The starting design is a 119-residue nanobody (VHH) directed at an FlgD/Vpr Ig-like domain-containing protein from a Poribacteria bacterium.

Target sequence: MDKIQALDSANLKPDSLTCQPRVFSPKGNAFSTHTTISFTLDQPANVSVKVYNVAGQLVEWMAQQQTFSSGKQAIRWNGRDSDGEVVATGLYIVTVTVGDQRQDKVVNVWNH

Starting design: QVQLVESGGGLVQAGGSLRLSCAASGYTSSIIITGWYRQAPGKERELVAGILFRNDSTYYADSVKGRFTISRDNAKNTVYLQMNSLKPEDTAVYYCAALAEDETPSVYWGQGTQVTVSS

In silico complex, binder last:
């Protein structure tokens, strides 16, 4: 049982996490209003997608052990925290976790 | 990899000026944004100024607008923060951070430089 579950933990394709665009503006100035977080699974898996600020504080929990299908998956972040407020301009860390596998990508929110 | 080294911090009287430098080395062609963050004791690290390398668009925190200017010298791989009309509340450790366009963790930080503004 446990060994079969551990074998399934290798579902997140290495180096597949992307965030495009890497710079965006939730208030709709000269940049896109959101970033698309993409990652690839080799089989269905439960995925957590989180956003942190540079102080290490959780800003938003985009997916909480949510089941995703195999293949390329996408989820959009509009630069708002869990209260729906636009976050401050700065760097943010997007994390994707499947079991014990984690990938990180940094995006910039640029409010003007 | 990218390495960042800050310099130019120090002690200055209120109303004075300092110029911080952030020299980048390594794979510097991957950098798309460089920013200056600061952290005062007991406070969160906050973005002070940023510059987007694609078009030199700049960002400033409201608390520093009109007093601080971010610029870069691409030939020297160096980003500057000119800090004028300094106030005691500007006292902090100033960190340079660079966002690189690649497929791995891509934020690089300097070790920080202390700025102390006395009244």
């Amino acid at each position: 049982m446990d060994k079969i579950q551990a074998l399934d933990s290798a579902n997140l394709k290495p180096d597949s996490l992307t965030c495009q665009p890497r710079v965006f503006s939730p208030k709709g100035n000269a940049f896109s209003t959101h970033t698309t977080i993409s990652f690839t699974l080799d089989q269905p898996a439960n995925v957590s997608v989180k956003v942190y600020n540079v102080a290490g504080q959780l800003v938003e929990w985009m997916a909480q052990q949510q089941t995703f299908s195999s293949g390329k998956q996408a989820i959009r972040w509009n630069g708002r925290d869990s209260d729906g407020e636009v976050v401050a301009t700065g760097l943010y860390i997007v994390t994707v976790t499947v079991g014990d596998q984690r990938q990180d990508k940094v995006v910039n929110v640029w409010n003007h | 990899q990218v390495q960042l080294v800050e310099s130019g911090g120090g002690l200055v009287q209120a109303g004075g000026s300092l110029r911080l430098s952030c020299a980048a080395s390594g794979y510097t062609s991957s950098i798309i944004i460089t920013g200056w963050y600061r952290q005062a004791p007991g406070k969160e690290r906050e973005l002070v100024a940023g510059i987007l390398f694609r078009n030199d668009s700049t960002y400033y925190a409201d608390s520093v607008k009109g007093r601080f200017t971010i610029s870069r010298d691409n030939a020297k791989n160096t980003v500057y923060l000119q800090m004028n009309s300094l106030k005691p509340e500007d006292t902090a450790v100033y960190y340079c951070a660079a966002l690189a366009e690649d497929e791995t963790p891509s934020v690089y930080w300097g070790q920080g430089t202390q700025v102390t503004v006395s009244s």

All structures and binding outcomes here are computational estimates, and none has been measured. Numbering runs sequentially along each chain, without an antibody scheme.

The binder's CDR3 lies against the target's strands: L99 and V107 pack against target L91 and V106, E103 forms a salt bridge with target K105, and A100, D102 and S106 hydrogen-bond to target R22 in a loop. Binder I33 in CDR1, with L52 and Y59 in CDR2, gathers around target W110. From the framework, Y37 meets target V54 and L91, L47 meets target T89, and E44 hydrogen-bonds to target Q57.

Each variant edits the binder and is compared with the parent sequence, the best design so far.

## Variant 1: I32E and S106G

The predicted binding call for I32E with S106G is a gain. In CDR1, I32 only grazes target R22, whereas E32 rests against target V23. In CDR3, glycine gives up the serine's hydrogen bond to target R22, and the bond from binder E44 to target Q57 also goes. An acid near an arginine may help, as may a more flexible loop, but neither edit is tested alone. Both carry forward.

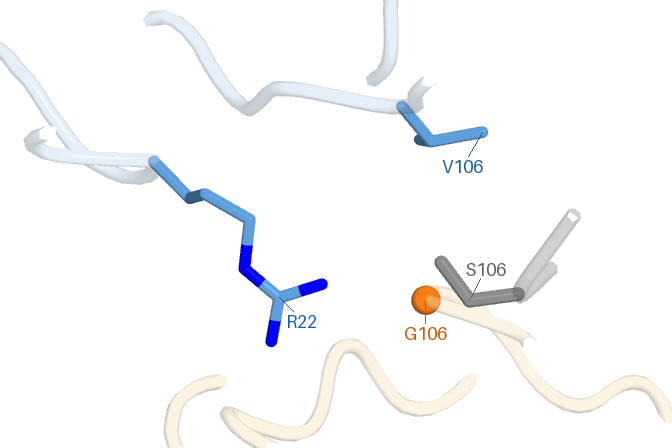
S106G beside target R22 and V106, with the old side chain in gray, the new in orange and target residues in blue. Throughout, dashed lines are the polar contacts of just the one model drawn; the text goes by what most predictions agree on, which may be fewer bonds.

## Variant 2: E32W and T58Y

The E32W, T58Y form is predicted to grip the target far less tightly. In the parent sequence, E32 lies against target V23, while T58 in CDR2 skims target W110 and H112. The variant cannot be placed reliably, so crowding by the aromatic rings is only a guess. Neither edit is kept.

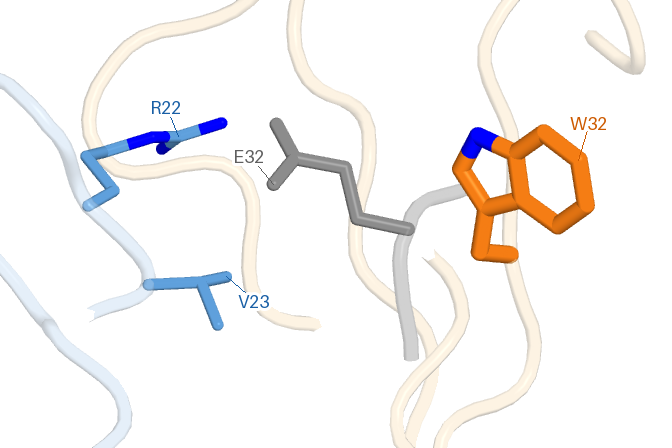
E32W laid onto the parent sequence's pose, near target R22 and V23.

## Variant 3: Y59L

Y59L greatly destabilizes the modelled complex. The CDR2 tyrosine packs against target T89 and W110, and with leucine no dependable arrangement emerges. A flat ring may suit the target's tryptophan better than a branched side chain does. Y59 stays.

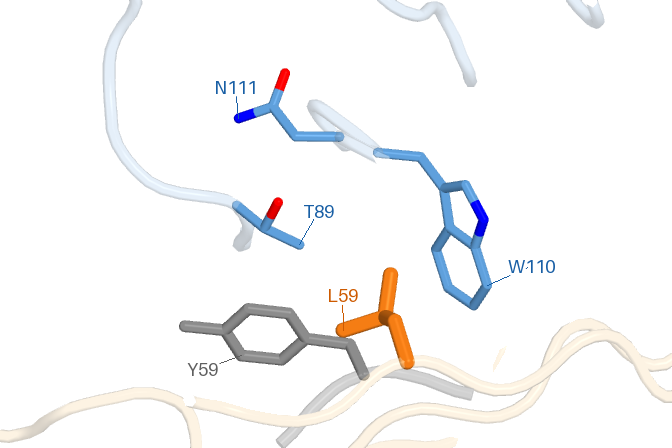
Y59L with target T89, W110 and N111.

## Variant 4: L99F

In terms of predicted binding, L99F is neither a gain nor a loss. The CDR3 leucine touches target L91 and V106, and phenylalanine extends that reach to target R22, V23, V107 and N108. Meanwhile, a backbone hydrogen bond to target R22 passes from binder A100 to E103. Broader contact need not mean a better design, and L99 stays.

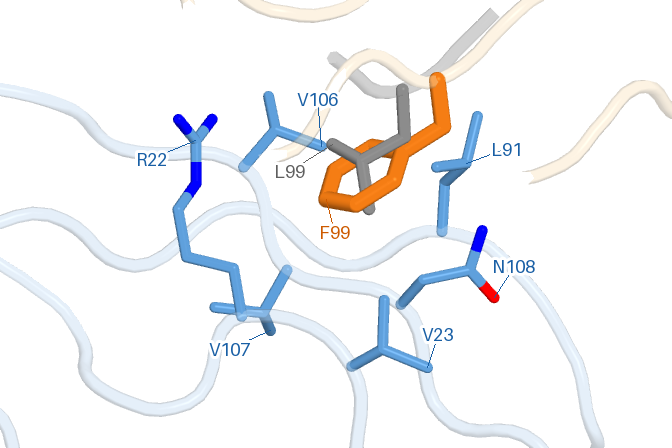
L99F among target R22, V23, L91, V106, V107 and N108.

## Variant 5: I33H and A100Q

The binder bearing I33H and A100Q is expected to engage the target far less tightly than the parent sequence does. I33 sits against target V23, N108 and W110, and A100 makes a backbone hydrogen bond to target R22. The variant has no trustworthy placement. A polar histidine may suit that largely nonpolar patch poorly, or glutamine may disturb CDR3. Both edits are dropped.

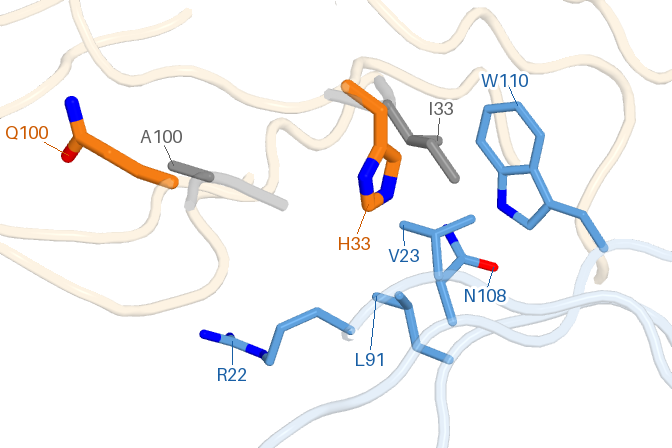
I33H and A100Q with target R22, V23, L91, N108 and W110.

## Variant 6: G106H

The computed binding call for G106H is a large loss. Binder G106 makes only glancing contact with target R22, and histidine leaves the binding mode uncertain. Since serine and glycine both fit, this part of CDR3 probably has room only for a small residue. Glycine remains.

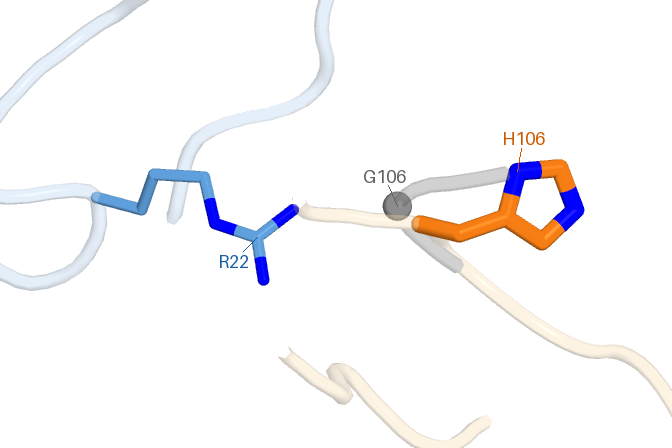
G106H laid onto the parent sequence's pose, beside target R22.

## Variant 7: I33W

The I33W form is predicted to grip the target more tightly. Tryptophan keeps isoleucine's contacts with target N108 and W110 and trades target V23 for L91. Binder L52 now picks up target V23, and binder P105 meets target D104. The broad indole ring plausibly spans the surface between target L91 and W110 better than isoleucine can. This becomes the parent sequence.

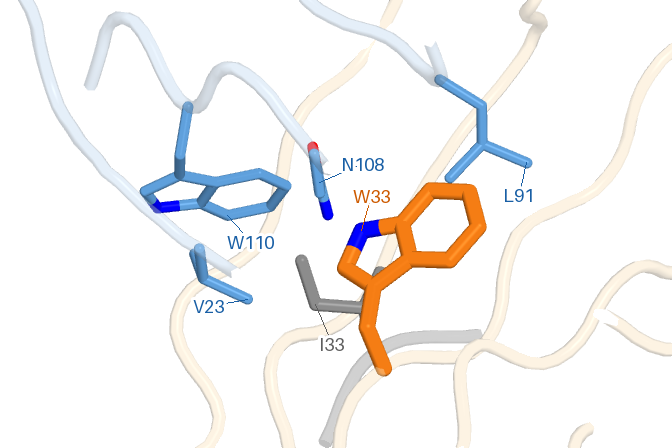
I33W with target V23, L91, N108 and W110.

## Variant 8: E32Y and W33G

Together, E32Y and W33G strongly destabilize the modelled complex. E32 by now only brushes target R22 and V23, while W33 covers target L91, N108 and W110. No credible pose is found for the variant. Stripping away the indole is the likelier cause, though the tyrosine may contribute. Neither edit is kept.

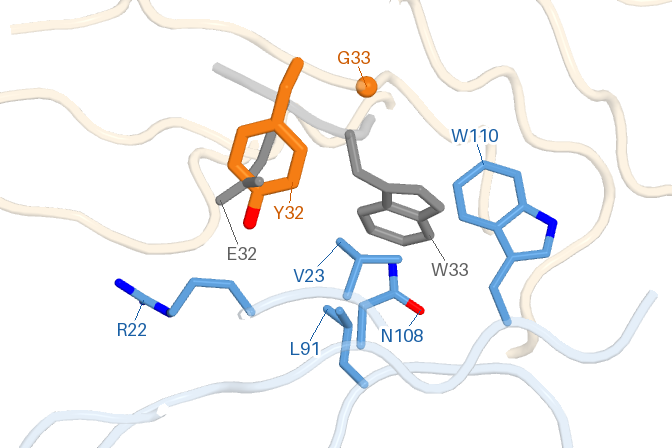
W33G and E32Y with target R22, V23, L91, N108 and W110.

## Variant 9: Y59H and P105I

In terms of predicted binding, Y59H with P105I is an improvement over the parent sequence. Histidine preserves the packing against target T89 and W110, consistent with a preference for a ring there. In CDR3, isoleucine retains proline's contact with target D104 and its backbone-to-backbone hydrogen bond with target V106, and adds packing against target K105 and V106. Binder T104 gains a backbone hydrogen bond to target K105.

Isoleucine favors an extended backbone and may lie better along this strand, although the two edits' effects cannot be separated. Both carry forward.

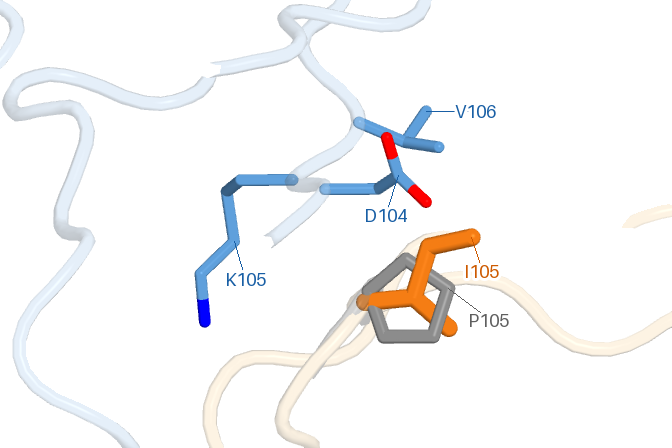
P105I beside target D104, K105 and V106.

## Variant 10: L99P

The binder bearing L99P is expected to engage the target far less tightly. L99 now rests on target R22 and V106, and the proline variant cannot be positioned with confidence. Proline shortens the side chain's reach, removes a backbone NH and constrains the chain, any of which could upset CDR3. Leucine stays.

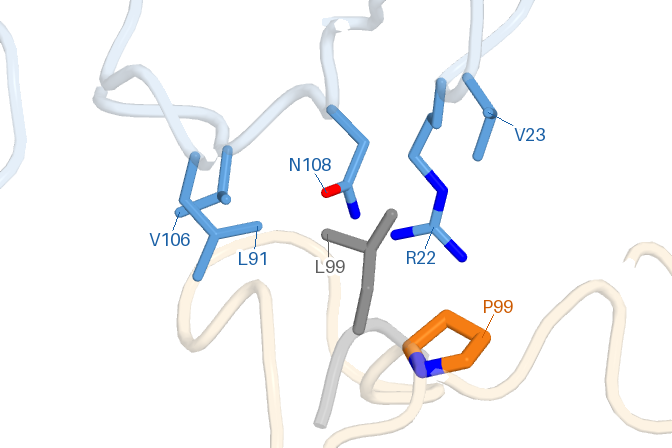
L99P with target R22, V23, L91, V106 and N108.

## Variant 11: T104G

The predicted binding call for T104G is a gain. This CDR3 position makes a backbone hydrogen bond to target K105 with either residue. Elsewhere, the bond from binder E44 to target Q57, which has reappeared in the parent sequence, is lost again. These contacts do not explain the gain; perhaps glycine relieves strain in the loop. The edit carries forward.

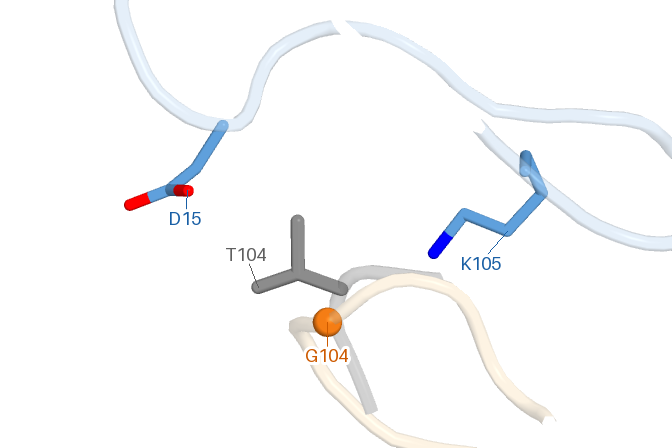
T104G near target D15 and K105.

## Variant 12: A97M

The A97M form is predicted to grip the target much less tightly. At the base of CDR3, alanine just reaches target L91, and methionine yields no convincing complex. There may be too little space for a long side chain. Alanine stays.

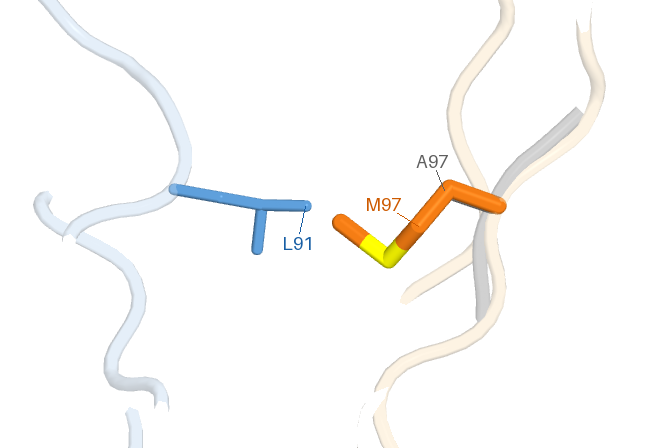
A97M laid onto the parent sequence's pose, near target L91.

## Variant 13: L99G

L99G severely destabilizes the modelled complex. Leucine's packing against target R22 and V106 dwindles to a faint touch on that arginine, and binder W33 loses target W110. With phenylalanine tolerated and proline and glycine disfavored, position 99 appears to need hydrophobic bulk, perhaps partly to support its neighbors. The edit is dropped.

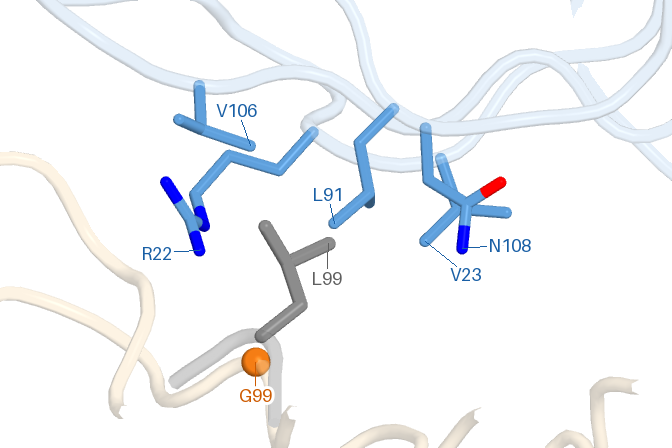
L99G with target R22, V23, L91, V106 and N108.

## Variant 14: S57I and T58M

In terms of predicted binding, S57I with T58M is a step backward. In CDR2, serine's hydrogen bond to target W110 gives way to isoleucine packing against target F31 and W110. Binder position 58 stays peripheral, and E44 regains its bond to target Q57. The added packing may not repay the serine's lost bond, though methionine could share the blame. Neither edit is kept.

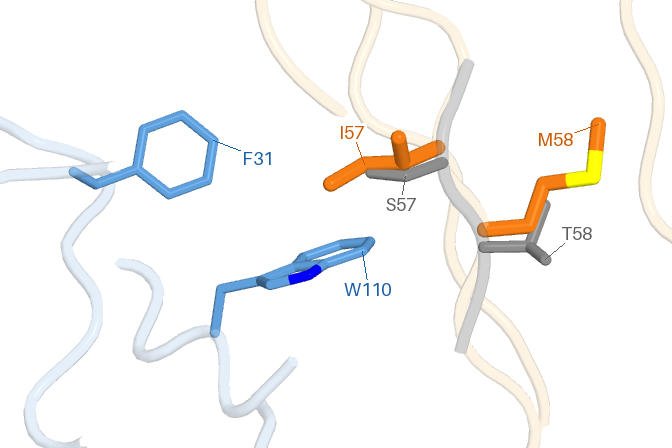
S57I and T58M beside target F31 and W110.

## Variant 15: L52F and T58V

The binder bearing L52F and T58V is expected to engage the target less tightly. Phenylalanine meets target V23, F31 and W110 just as leucine does, and valine, like threonine, only skims target W110 and H112. The unchanged partners leave the loss unexplained, though the larger ring may fit less comfortably. The parent sequence stands.

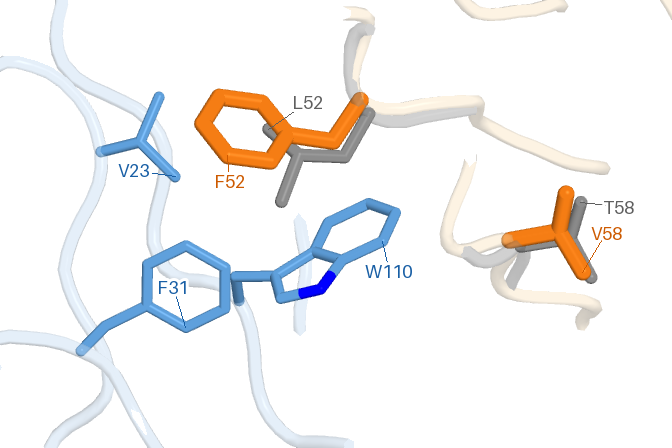
L52F and T58V with target V23, F31 and W110.

## Variant 16: L52H and S57I

The computed binding call for L52H with S57I is a large loss. Histidine still touches target V23, F31 and W110, but brings polar atoms into that hydrophobic cluster. Isoleucine replaces the hydrogen bond to target W110 with packing, and binder R54 loses contact with target F31. Either chemical mismatch could matter, and both edits are dropped.

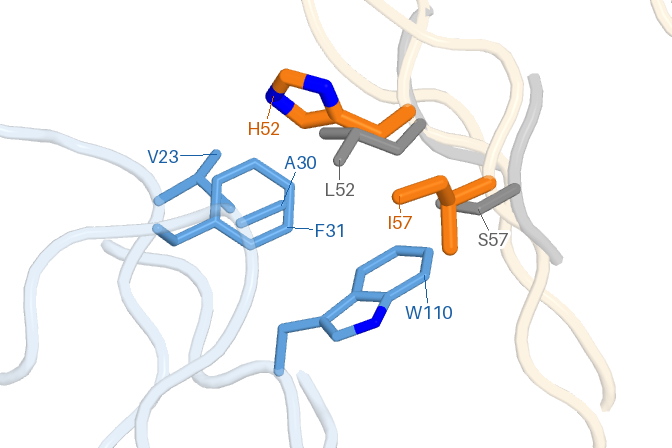
L52H and S57I with target V23, A30, F31 and W110.

## Variant 17: T58D

The T58D form is predicted to grip the target about as tightly as the parent sequence. Threonine grazes target W110 and H112, and aspartate grazes only the tryptophan. Tolerance of a charge suggests an exposed position and hints that the earlier paired losses owe more to the partner edits, without clearing the other replacements at 58. T58 stays.

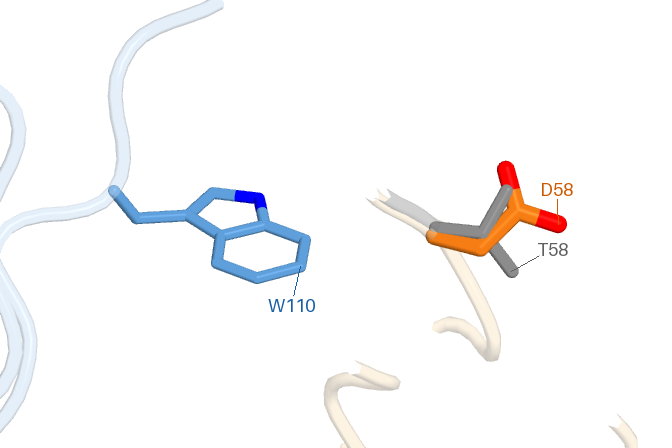
T58D near target W110.

## Variant 18: L52R and S57G

L52R with S57G greatly destabilizes the modelled complex. Arginine keeps leucine's contacts with target V23, F31 and W110, probably at the cost of placing a charge among them. Glycine loses the serine's hydrogen bond and scarcely reaches target W110. Their separate costs are unknown, and neither is kept.

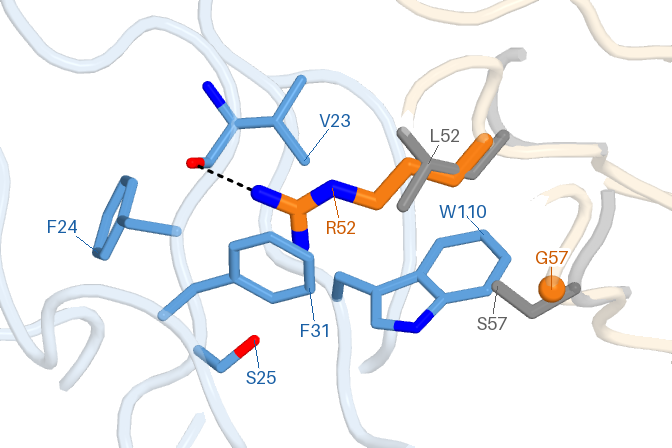
L52R and S57G with target V23, F24, S25, F31 and W110.

## Variant 19: A97P

In terms of predicted binding, A97P is a long step backward. Proline packs against target L91, which alanine only brushes, and binder V107 gains the same partner. However, binder D102 and G104 lose their backbone hydrogen bonds to target K105. Proline may reshape CDR3 from its base, at a cost that outweighs both the new packing and the separation of binder E103 from the like-charged target D15. Alanine stays.

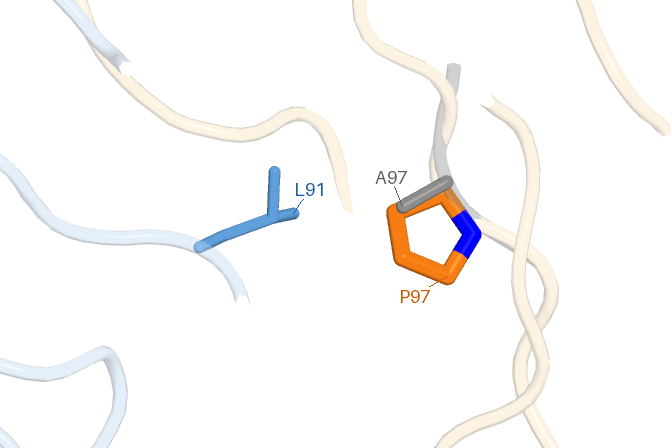
A97P beside target L91.

## The final design

Variant 11 is the best overall, carrying I32E, I33W, Y59H, T104G, P105I and S106G. It is predicted to bind far better than the starting design, and its interface is modelled with confidence.

Final sequence: QVQLVESGGGLVQAGGSLRLSCAASGYTSSIEWTGWYRQAPGKERELVAGILFRNDSTHYADSVKGRFTISRDNAKNTVYLQMNSLKPEDTAVYYCAALAEDEGIGVYWGQGTQVTVSS

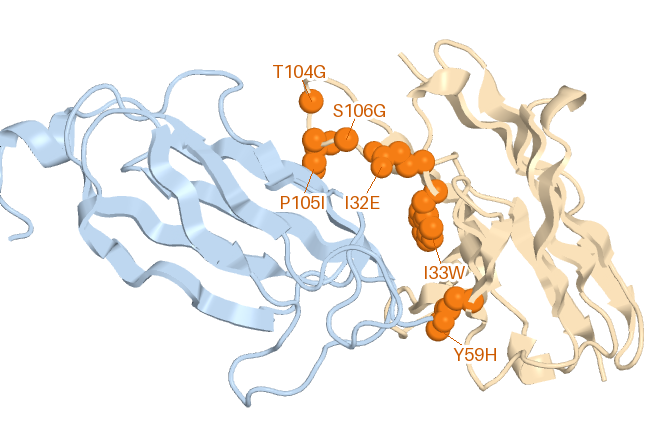
The whole final complex, with the target in pale blue, the binder in pale orange and side chains that differ from the start as orange spheres.

## What this target wants

Around target W110, the predictions favor a large aromatic residue at binder position 33 that also reaches target L91, and a flat ring at 59. They favor keeping leucine at 52 against target V23 and F31, and a hydrogen-bonding serine at 57, although those two positions are edited only in pairs. Framework residues Y37, L47 and W109 add packing across target V54, T89 and L91, but go untested.

Along the target strand from D104 to V106, the predictions favor a CDR3 that makes backbone hydrogen bonds, with glycine at 104 and, on paired evidence, isoleucine at 105. They also favor a bulky hydrophobic side chain at binder 99 and small residues at 97 and 106.

The modelled results argue against proline at 97 or 99, bulk at 97 or 106, and glycine at 99. Less directly, they argue against aromatics at 32, histidine or glycine at 33, and polar or charged residues at 52. Extra packing alone is a poor guide to predicted binding, especially when it comes at the expense of hydrogen bonds to target K105 or W110.